Designing an antibody Fv against Brother of CDO

The target is a fibronectin type-III domain of human Brother of CDO. The site spans strands and loops, mixing arginines and lysines with prolines and other nonpolar residues.

Target sequence: APDRPTISTASETSVYVTWIPRGNGGFPIQSFRVEYKKLKKVGDWILATSAIPPSRLSVEITGLEKGTSYKFRVRALNMLGESEPSAPSRPYVVSG

Starting Fv: VH: QVQLQQSGPRLVRPSQTLSLTCAISGDSITNAYAEWSWIRQSPSRGLEWLGRTDVYSRTSNEYAVSVKSRITVNPDTSRNQFTLQLNSVTPEDTALYYCARGLNDDDGNYFDYWGQGTLVTVSS VL: QSALTQPASVSGSPGQSITISCTGTSSDFGADNLVTWYQQHPDKAPKVLLYYDDKRASGVSSRFSGSKSGNTASLTISGLQAEDQADYHCSSLLPNNQDVFGGGTKLTVL

The two are predicted to dock like this:
Amino acid sequence: APDRPTISTASETSVYVTWIPRGNGGFPIQSFRVEYKKLKKVGDWILATSAIPPSRLSVEITGLEKGTSYKFRVRALNMLGESEPSAPSRPYVVSG
Amino acid sequence: QVQLQQSGPRLVRPSQTLSLTCAISGDSITNAYAEWSWIRQSPSRGLEWLGRTDVYSRTSNEYAVSVKSRITVNPDTSRNQFTLQLNSVTPEDTALYYCARGLNDDDGNYFDYWGQGTLVTVSS
Amino acid sequence: QSALTQPASVSGSPGQSITISCTGTSSDFGADNLVTWYQQHPDKAPKVLLYYDDKRASGVSSRFSGSKSGNTASLTISGLQAEDQADYHCSSLLPNNQDVFGGGTKLTVL
């Protein structure tokens, strides 16, 4: 699993998500996935972006609601499947 | 059962460094869902978060703006403990100091375990 | 002083309901910032009651409830009991990863 991601400002409806990968479990990392969750809502994590190349360690996640709190997490994928998710980011209010 | 046990001196002279230690049992300082903080309490300021370390994620420590020029939080993974170092203390640093585990998991984000507290007096 | 303002004291009689407010005083705190509430008995460390404005921590009585409207969060204690006499603190995580606490409210049960 990657380290807990860091969130920074992108726009009023988007954020940058940045992470540091960890060991690959014996096989090369093929891609990353980023998931998010609205806080205060009952529900599962939502896939935001997939098939992120292994050379990319950040991504802009768009389509978020202004003034809403989110957590983000990252998974690594290799030939055996997906890793356990990272620990979630700290709560982040999307504001711009 | 998670327990945080504090130790360190209770009297510090002005301009010296305040040093406290928090020993963790029942959990690992490398717990991926934990962030380890120091928080102090005084009658004039109430509860005041000072800083935290996130050992698992190897990200930079976060410090309160009011003390960031004087504070260091150091993890020691081999002893499963972390320390507070607050430089150049004044009587305004007199307070009851707590260490705390900040839980940040899929469900919540809050301080769920606290040490017993150490009252530190800064006076000449 | 504090970025979060609480009344210094509140009192109530057994069986009554009381409400403790927590109001943000800076532009960095708004309707969507999440608030956590802690209870602190004398000579004890704080203990979490609610997080994410209104979610009860494990083992916390349903007599404790929370709400938030605008930049003001509220903790409500219904069916007030003698053991509820304690200090109550709100807290929040601000945009620059700063944890902040309110000044605290002393609840007296008469």

Numbering runs sequentially along each chain rather than following an antibody scheme. All structures and binding effects are computed, not measured, and may be mistaken. Each round mutates the working design, the best one so far, and mutations are kept only where stated.

1. Is a variant with heavy-chain asparagine 104 to glutamate and aspartate 105 to proline better, worse or the same as the starting design? Prediction: Far worse. Heavy-chain Asn104 hydrogen-bonds to target Lys71 and the backbone of Pro88 and Ser89, while the heavy-chain Asp105 backbone also bonds to target Lys71. The variant cannot be placed reliably. Proline may distort the loop, and glutamate cannot donate hydrogen bonds as asparagine does.

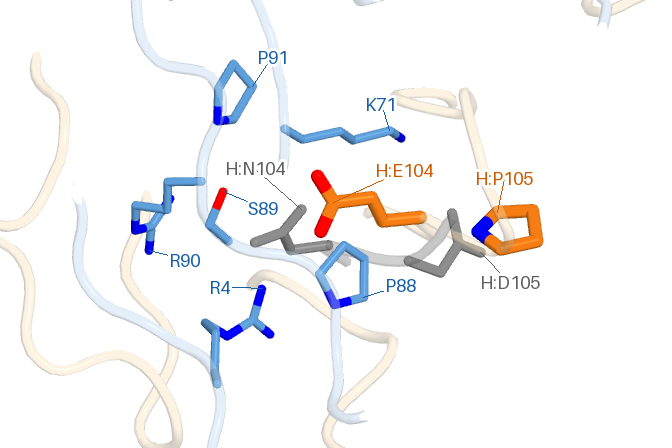
Heavy-chain asparagine 104 to glutamate and aspartate 105 to proline near target Lys71 and Pro88, with old side chains gray, new ones orange and target residues blue. Dashes in these pictures mark polar contacts in a single prediction; the text goes by what most predictions agree on, which may be fewer bonds.

2. Do heavy-chain tyrosine 56 to arginine and light-chain tyrosine 52 to asparagine make a stronger binder? Prediction: No, it binds about as well. Heavy-chain Arg56 trades packing on target Arg22 for a salt bridge to Asp3, but sits near Arg22's like charge, and heavy-chain Arg58 loses its own bridge to target Asp3. Light-chain Asn52 gives up the tyrosine's contacts with target Leu39 and Lys71. With new backbone bonds elsewhere, gains and losses may cancel.

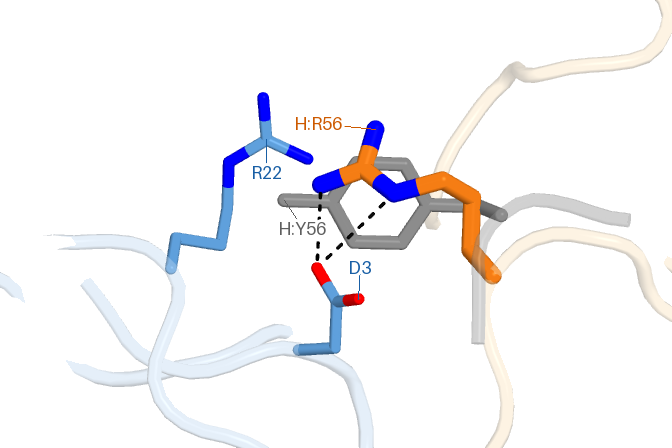
Heavy-chain tyrosine 56 to arginine near target Asp3 and Arg22, with the old binder overlaid on the new pose.

3. If heavy-chain alanine 32 to lysine and glutamate 35 to tyrosine were the only differences, would binding remain the same? Prediction: No, it would increase. Heavy-chain Lys32 keeps the backbone bond to target Arg4, adding packing on Ala87 and a bond to the Pro85 backbone. Heavy-chain Tyr35 replaces salt bridges to target Arg4 and Arg90 with packing on both and a hydrogen bond to Arg4. The larger side chains plausibly fit this surface more closely. Both mutations are kept.

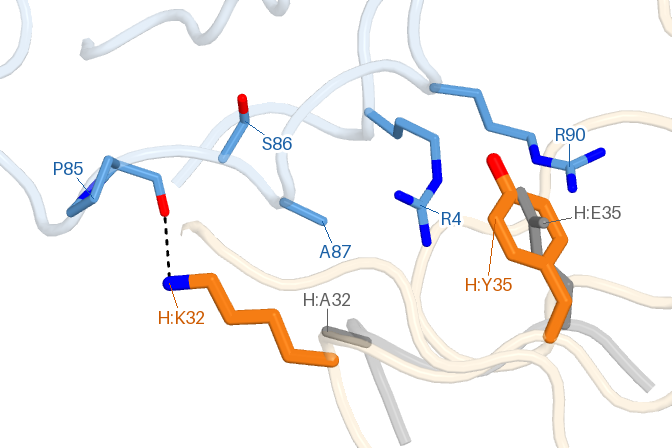
Heavy-chain alanine 32 to lysine and glutamate 35 to tyrosine near target Arg4, Pro85, Ala87 and Arg90.

4. Would I regret ordering heavy-chain alanine 34 to valine with light-chain aspartate 32 to asparagine and proline 95 to arginine? Prediction: No, binding improves. Light-chain Arg95 hydrogen-bonds to target Ser95, where proline had no lasting contact. Light-chain Asn32 still packs on target Gly67 and now bonds to its backbone and to Ser69. Heavy-chain position 34 only grazes target Arg4 either way. The new hydrogen-bond donors may explain the gain, and all three mutations carry forward.

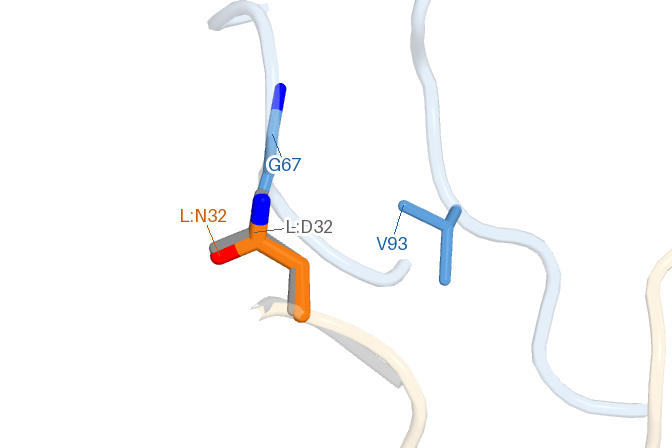
Light-chain aspartate 32 to asparagine near target Gly67 and Val93.

5. What is the verdict on heavy-chain glycine 102 to valine with light-chain asparagine 33 to serine? Prediction: Beneficial. Before and after, the heavy-chain position has no stable contact and the light-chain position only brushes target Val93, so direct contacts do not explain this. Light-chain Leu94 and Asn97 gain hydrogen bonds to target Arg90, suggesting an indirect adjustment of the loops. Both mutations join the working design.

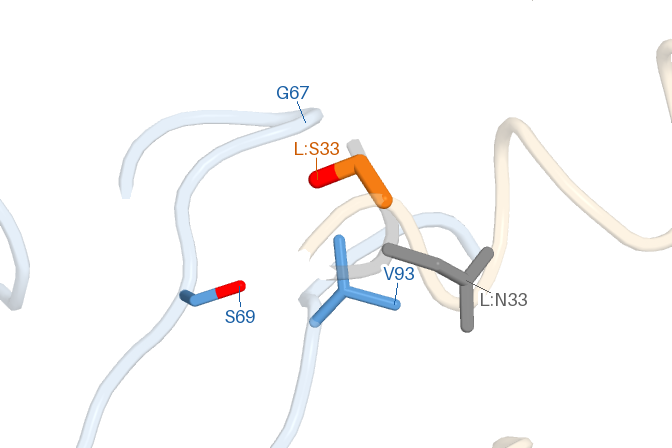
Light-chain asparagine 33 to serine near target Gly67, Ser69 and Val93.

6. Is binding better, worse or the same with heavy-chain tyrosine 35 to glutamate and aspartate 54 to glycine? Prediction: Far worse. Heavy-chain Glu35 regains its salt bridges to target Arg4 and Arg90, but heavy-chain Gly54 loses the aspartate's bridge to target Arg4. A carboxylate at a different position apparently cannot replace the tyrosine and aspartate together.

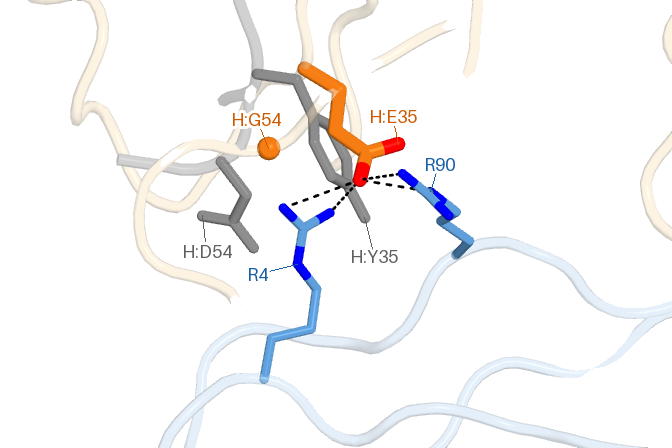
Heavy-chain tyrosine 35 to glutamate and aspartate 54 to glycine near target Arg4 and Arg90.

7. Do heavy-chain tyrosine 33 to histidine and light-chain tyrosine 52 to glycine give a stronger binder? Prediction: No, a much weaker one. In the working design, heavy-chain Tyr33 rests on target Pro88, while light-chain Tyr52 lies against target Leu39 and Lys40 and bonds to Lys71. The variant has no dependable placement. Lost packing is a plausible cause, although round 2 removes the light-chain ring without a net penalty.

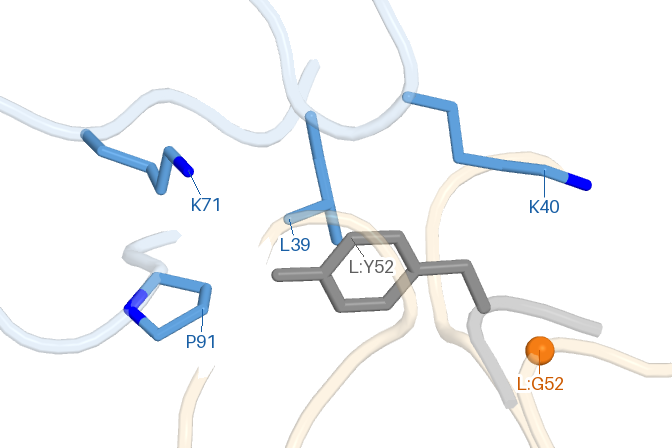
Light-chain tyrosine 52 to glycine near target Leu39, Lys40 and Lys71.

8. With only heavy-chain valine 102 to glutamate and light-chain leucine 93 to valine, would binding remain the same? Prediction: Yes, about the same. Heavy-chain Glu102 forms a salt bridge to target Arg90 from a previously unengaged position. The shorter light-chain Val93 largely loses leucine's packing on that arginine, and nearby light-chain hydrogen bonds disappear, perhaps offsetting the bridge. The working design stays unchanged.

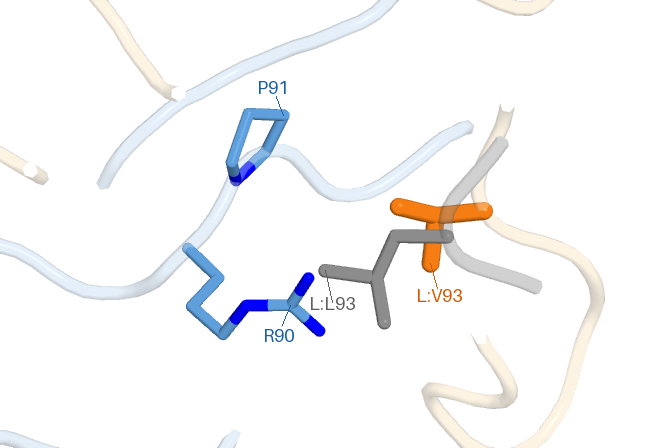
Light-chain leucine 93 to valine near target Arg90 and Pro91.

9. Would I regret ordering heavy-chain lysine 32 to tyrosine and arginine 58 to glutamine? Prediction: Probably; binding gets much worse. Heavy-chain Tyr32 retains packing on target Ala87 but loses the bond to Pro85. Neutral heavy-chain Gln58 loses the arginine's salt bridge to target Asp3 and bond to the Pro21 backbone. The binder also shifts, suggesting that these long, basic side chains help position it.

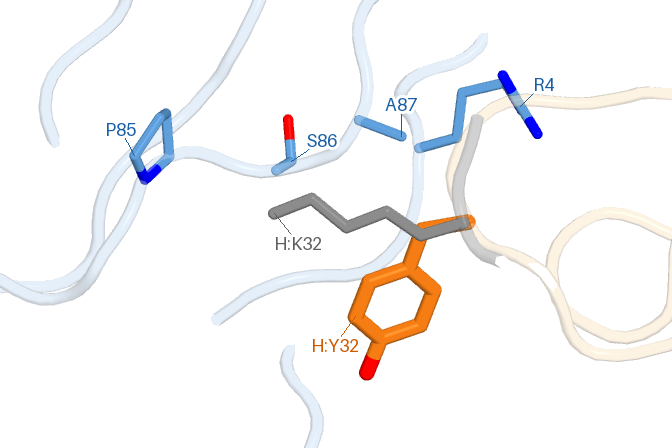
Heavy-chain lysine 32 to tyrosine near target Arg4, Pro85 and Ala87.

10. What is the verdict on heavy-chain serine 57 to aspartate with light-chain asparagine 97 to aspartate? Prediction: Strongly detrimental. Heavy-chain Ser57 sits against target Asp3 and bonds to the Arg4 backbone, while light-chain Asn97 bonds to target Arg90. No trustworthy arrangement emerges for the variant. A carboxylate beside target Asp3 may be repelled, and it lacks serine's hydrogen-bond donor.

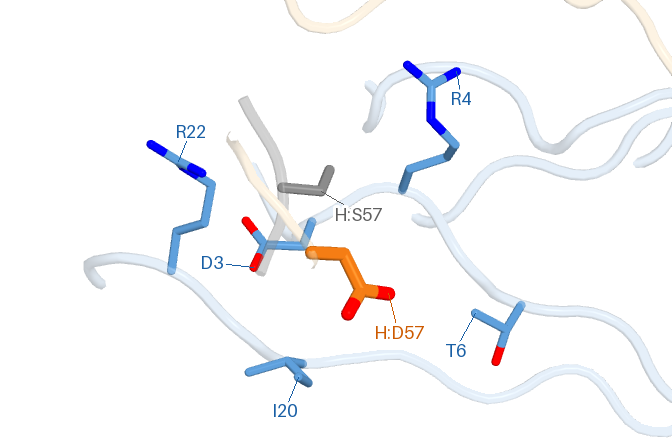
Heavy-chain serine 57 to aspartate near target Asp3 and Arg4, with the variant overlaid on the earlier pose.

11. Is binding better, worse or the same with heavy-chain lysine 32 to phenylalanine and tyrosine 33 to leucine? Prediction: Far worse. The existing pair contacts target Pro85, Ala87 and Pro88, but the variant's position is too uncertain to assign contacts. Phenylalanine cannot make lysine's side-chain hydrogen bond, and leucine may fit against proline less well than a flat ring does.

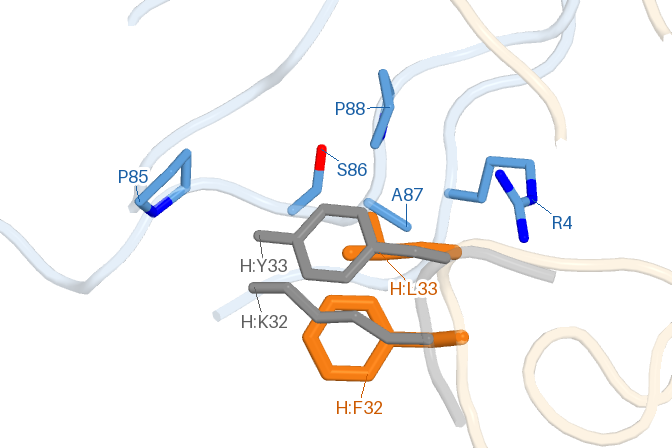
Heavy-chain lysine 32 to phenylalanine and tyrosine 33 to leucine, overlaid on the earlier pose near target Pro85, Ala87 and Pro88.

12. Does heavy-chain aspartate 105 to asparagine, with light-chain leucine 93 to valine and arginine 95 to tyrosine, make a stronger binder? Prediction: No, a weaker one. Heavy-chain Asn105 keeps the backbone bond to target Lys71, while light-chain Val93 only skims target Arg90. Light-chain Tyr95 packs against target Gly67, Val93 and Ser95 but loses the arginine's bonds to Thr9 and Arg90. The added packing seems insufficient to replace the polar network.

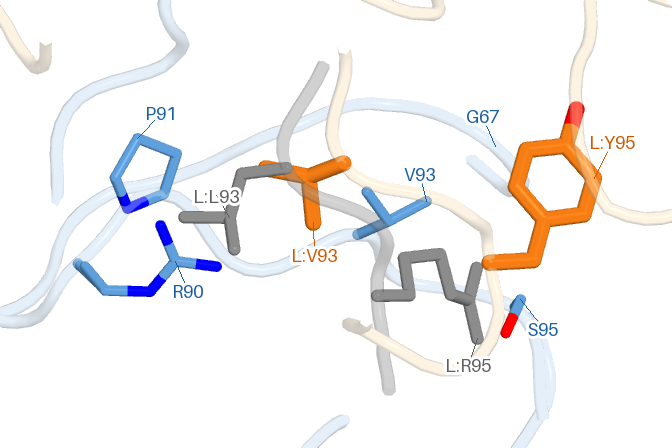
Light-chain arginine 95 to tyrosine and leucine 93 to valine near target Arg90, Val93 and Ser95, with the old binder overlaid on the new pose.

13. Would binding remain the same after light-chain arginine 95 to proline, asparagine 97 to aspartate and aspartate 99 to tyrosine? Prediction: No, it would fall sharply. Light-chain Pro95 touches target Val93 but loses the bonds to Thr9, Arg90 and Ser95. Light-chain Asp97 turns a hydrogen bond to target Arg90 into a salt bridge, and light-chain position 99 remains unengaged. As in round 12, losing the arginine's bonds may matter, though neither round isolates it.

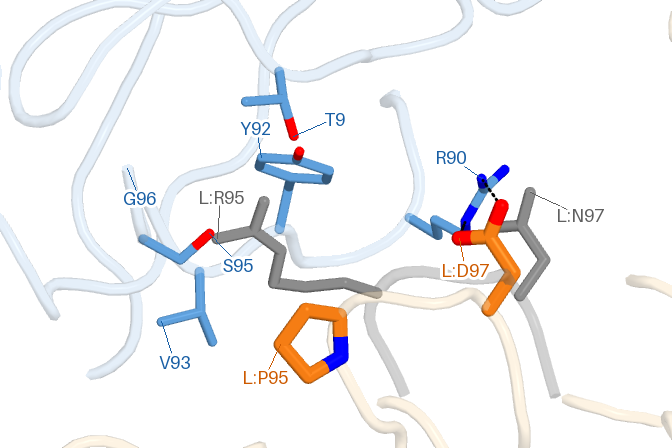
Light-chain arginine 95 to proline and asparagine 97 to aspartate near target Thr9, Arg90 and Ser95.

14. Would I regret ordering heavy-chain aspartate 106 to isoleucine and glycine 108 to lysine with light-chain tyrosine 52 to leucine? Prediction: Probably; binding gets worse. Heavy-chain Ile106 exchanges a hydrogen bond and packing with target Trp45 for packing on Lys37. Heavy-chain Lys108 preserves the backbone bond to target Lys71 but adds positive charge to a basic region. Light-chain Leu52 still meets target Leu39 and Lys40 but lacks a hydroxyl for Lys71. Packing alone seems inadequate here.

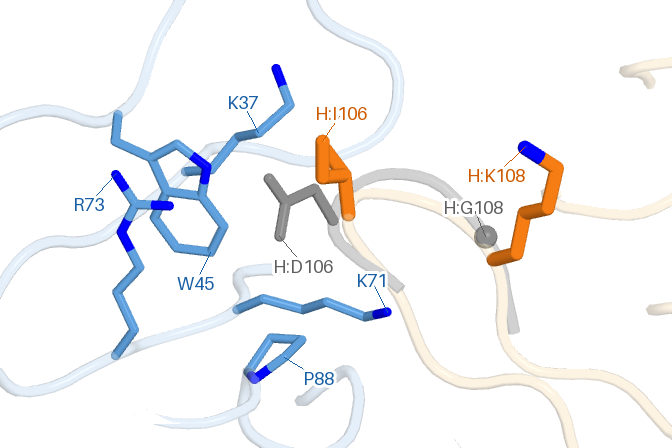
Heavy-chain aspartate 106 to isoleucine and glycine 108 to lysine near target Lys37, Trp45 and Lys71.

15. What is the verdict on heavy-chain tyrosine 56 to histidine and aspartate 105 to glycine? Prediction: Strongly detrimental. Heavy-chain His56 trades the tyrosine's contacts with target Arg22 for a backbone bond to Arg4, and heavy-chain Ser57 loses its hold on target Asp3 and Arg4. Heavy-chain Gly105 keeps the backbone bond to target Lys71 but may loosen the loop. Round 2 tolerates similar contact losses, so they do not fully explain this drop.

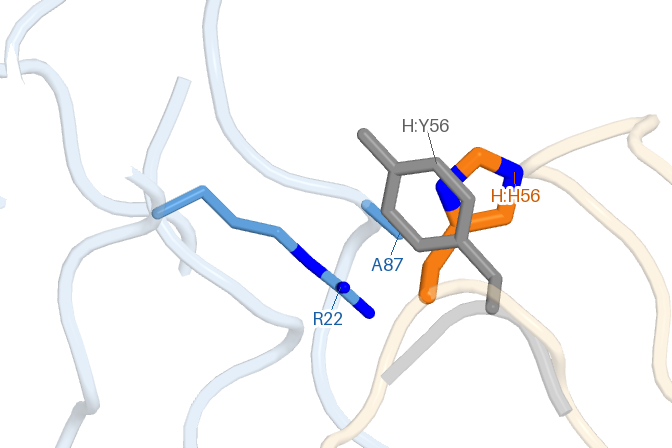
Heavy-chain tyrosine 56 to histidine near target Arg22 and Ala87.

16. Is binding better, worse or the same with heavy-chain tyrosine 35 to glutamine and aspartate 105 to tryptophan, plus light-chain asparagine 32 to phenylalanine? Prediction: Far worse. In the working design, heavy-chain Tyr35 bonds to and packs against target Arg4, the heavy-chain Asp105 backbone meets target Lys71, and light-chain Asn32 only grazes target Val93. The variant cannot be positioned with confidence, so lost ring packing and crowding by the new aromatics are only possibilities.

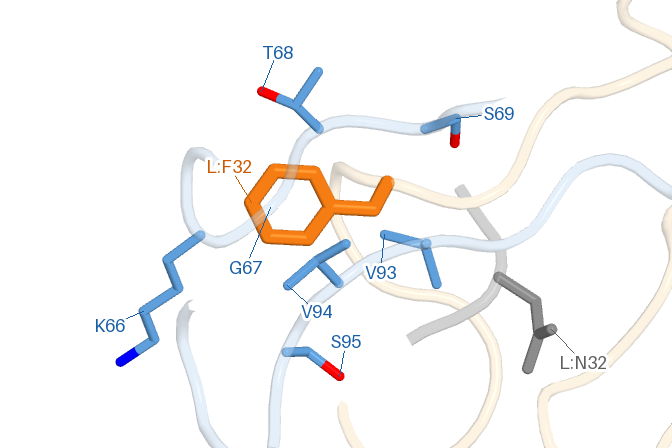
Light-chain asparagine 32 to phenylalanine, overlaid on the earlier pose near target Gly67, Ser69 and Val93.

17. Do heavy-chain aspartate 54 to valine and aspartate 107 to glutamate make a stronger binder? Prediction: No, a much weaker one. Heavy-chain Val54 cannot form the salt bridge to target Arg4. Heavy-chain Glu107 keeps its charge yet loses the bridge to target Lys37, suggesting that length matters too. Either loss could contribute.

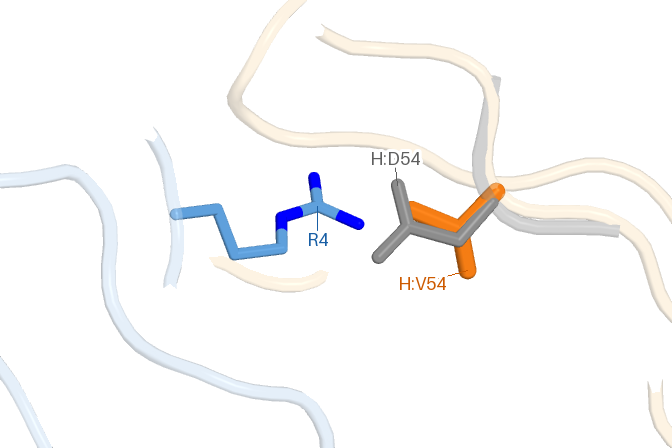
Heavy-chain aspartate 54 to valine near target Arg4, with the old binder overlaid on the new pose.

The best design overall comes from round 5 and is predicted to bind far better than the start, with moderate confidence in its modelled interface. It carries heavy-chain Lys32, Val34, Tyr35 and Val102, and light-chain Asn32, Ser33 and Arg95.

Final Fv: VH: QVQLQQSGPRLVRPSQTLSLTCAISGDSITNKYVYWSWIRQSPSRGLEWLGRTDVYSRTSNEYAVSVKSRITVNPDTSRNQFTLQLNSVTPEDTALYYCARVLNDDDGNYFDYWGQGTLVTVSS VL: QSALTQPASVSGSPGQSITISCTGTSSDFGANSLVTWYQQHPDKAPKVLLYYDDKRASGVSSRFSGSKSGNTASLTISGLQAEDQADYHCSSLLRNNQDVFGGGTKLTVL

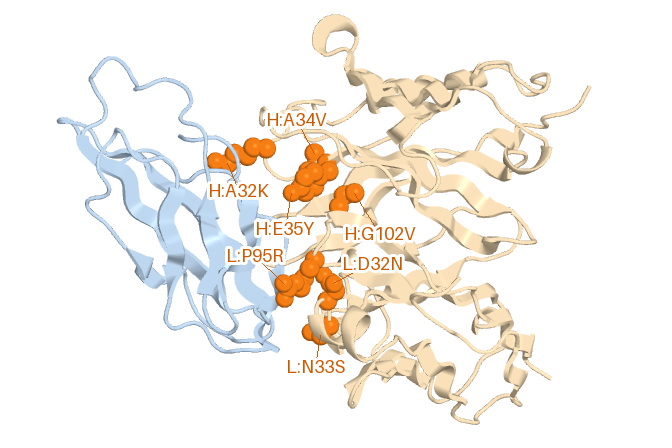
The final complex, with the target pale blue, the binder pale orange and side chains that differ from the start as orange spheres.

What does this target want from a binder? Every round combines mutations, so preferences at single positions are inferences. Around target Asp3 and Arg4, the predictions favor a hydrogen-bonding ring at heavy-chain position 35, an aspartate at 54, a small hydroxyl at 57 and an arginine at 58. Along target Pro85 to Pro88, they favor the long donor of heavy-chain Lys32 beside the ring of heavy-chain Tyr33.

Near target Lys37, Trp45 and Lys71, they favor short polar and acidic side chains at heavy-chain positions 104 to 107. Light-chain Tyr52 supports this patch, although it is replaceable in one combination. Around target Thr9, Arg90 and Ser95, they favor the hydrogen bonds of light-chain Arg95 and Asn97.

The predictions disfavor an acid beside target Asp3, proline, glycine or tryptophan at heavy-chain position 105, and trading hydrogen bonds for nonpolar bulk. Although the site is basic, none of the variants that add a salt bridge to target Arg90 improves predicted binding, so placement appears to count for more than extra negative charge.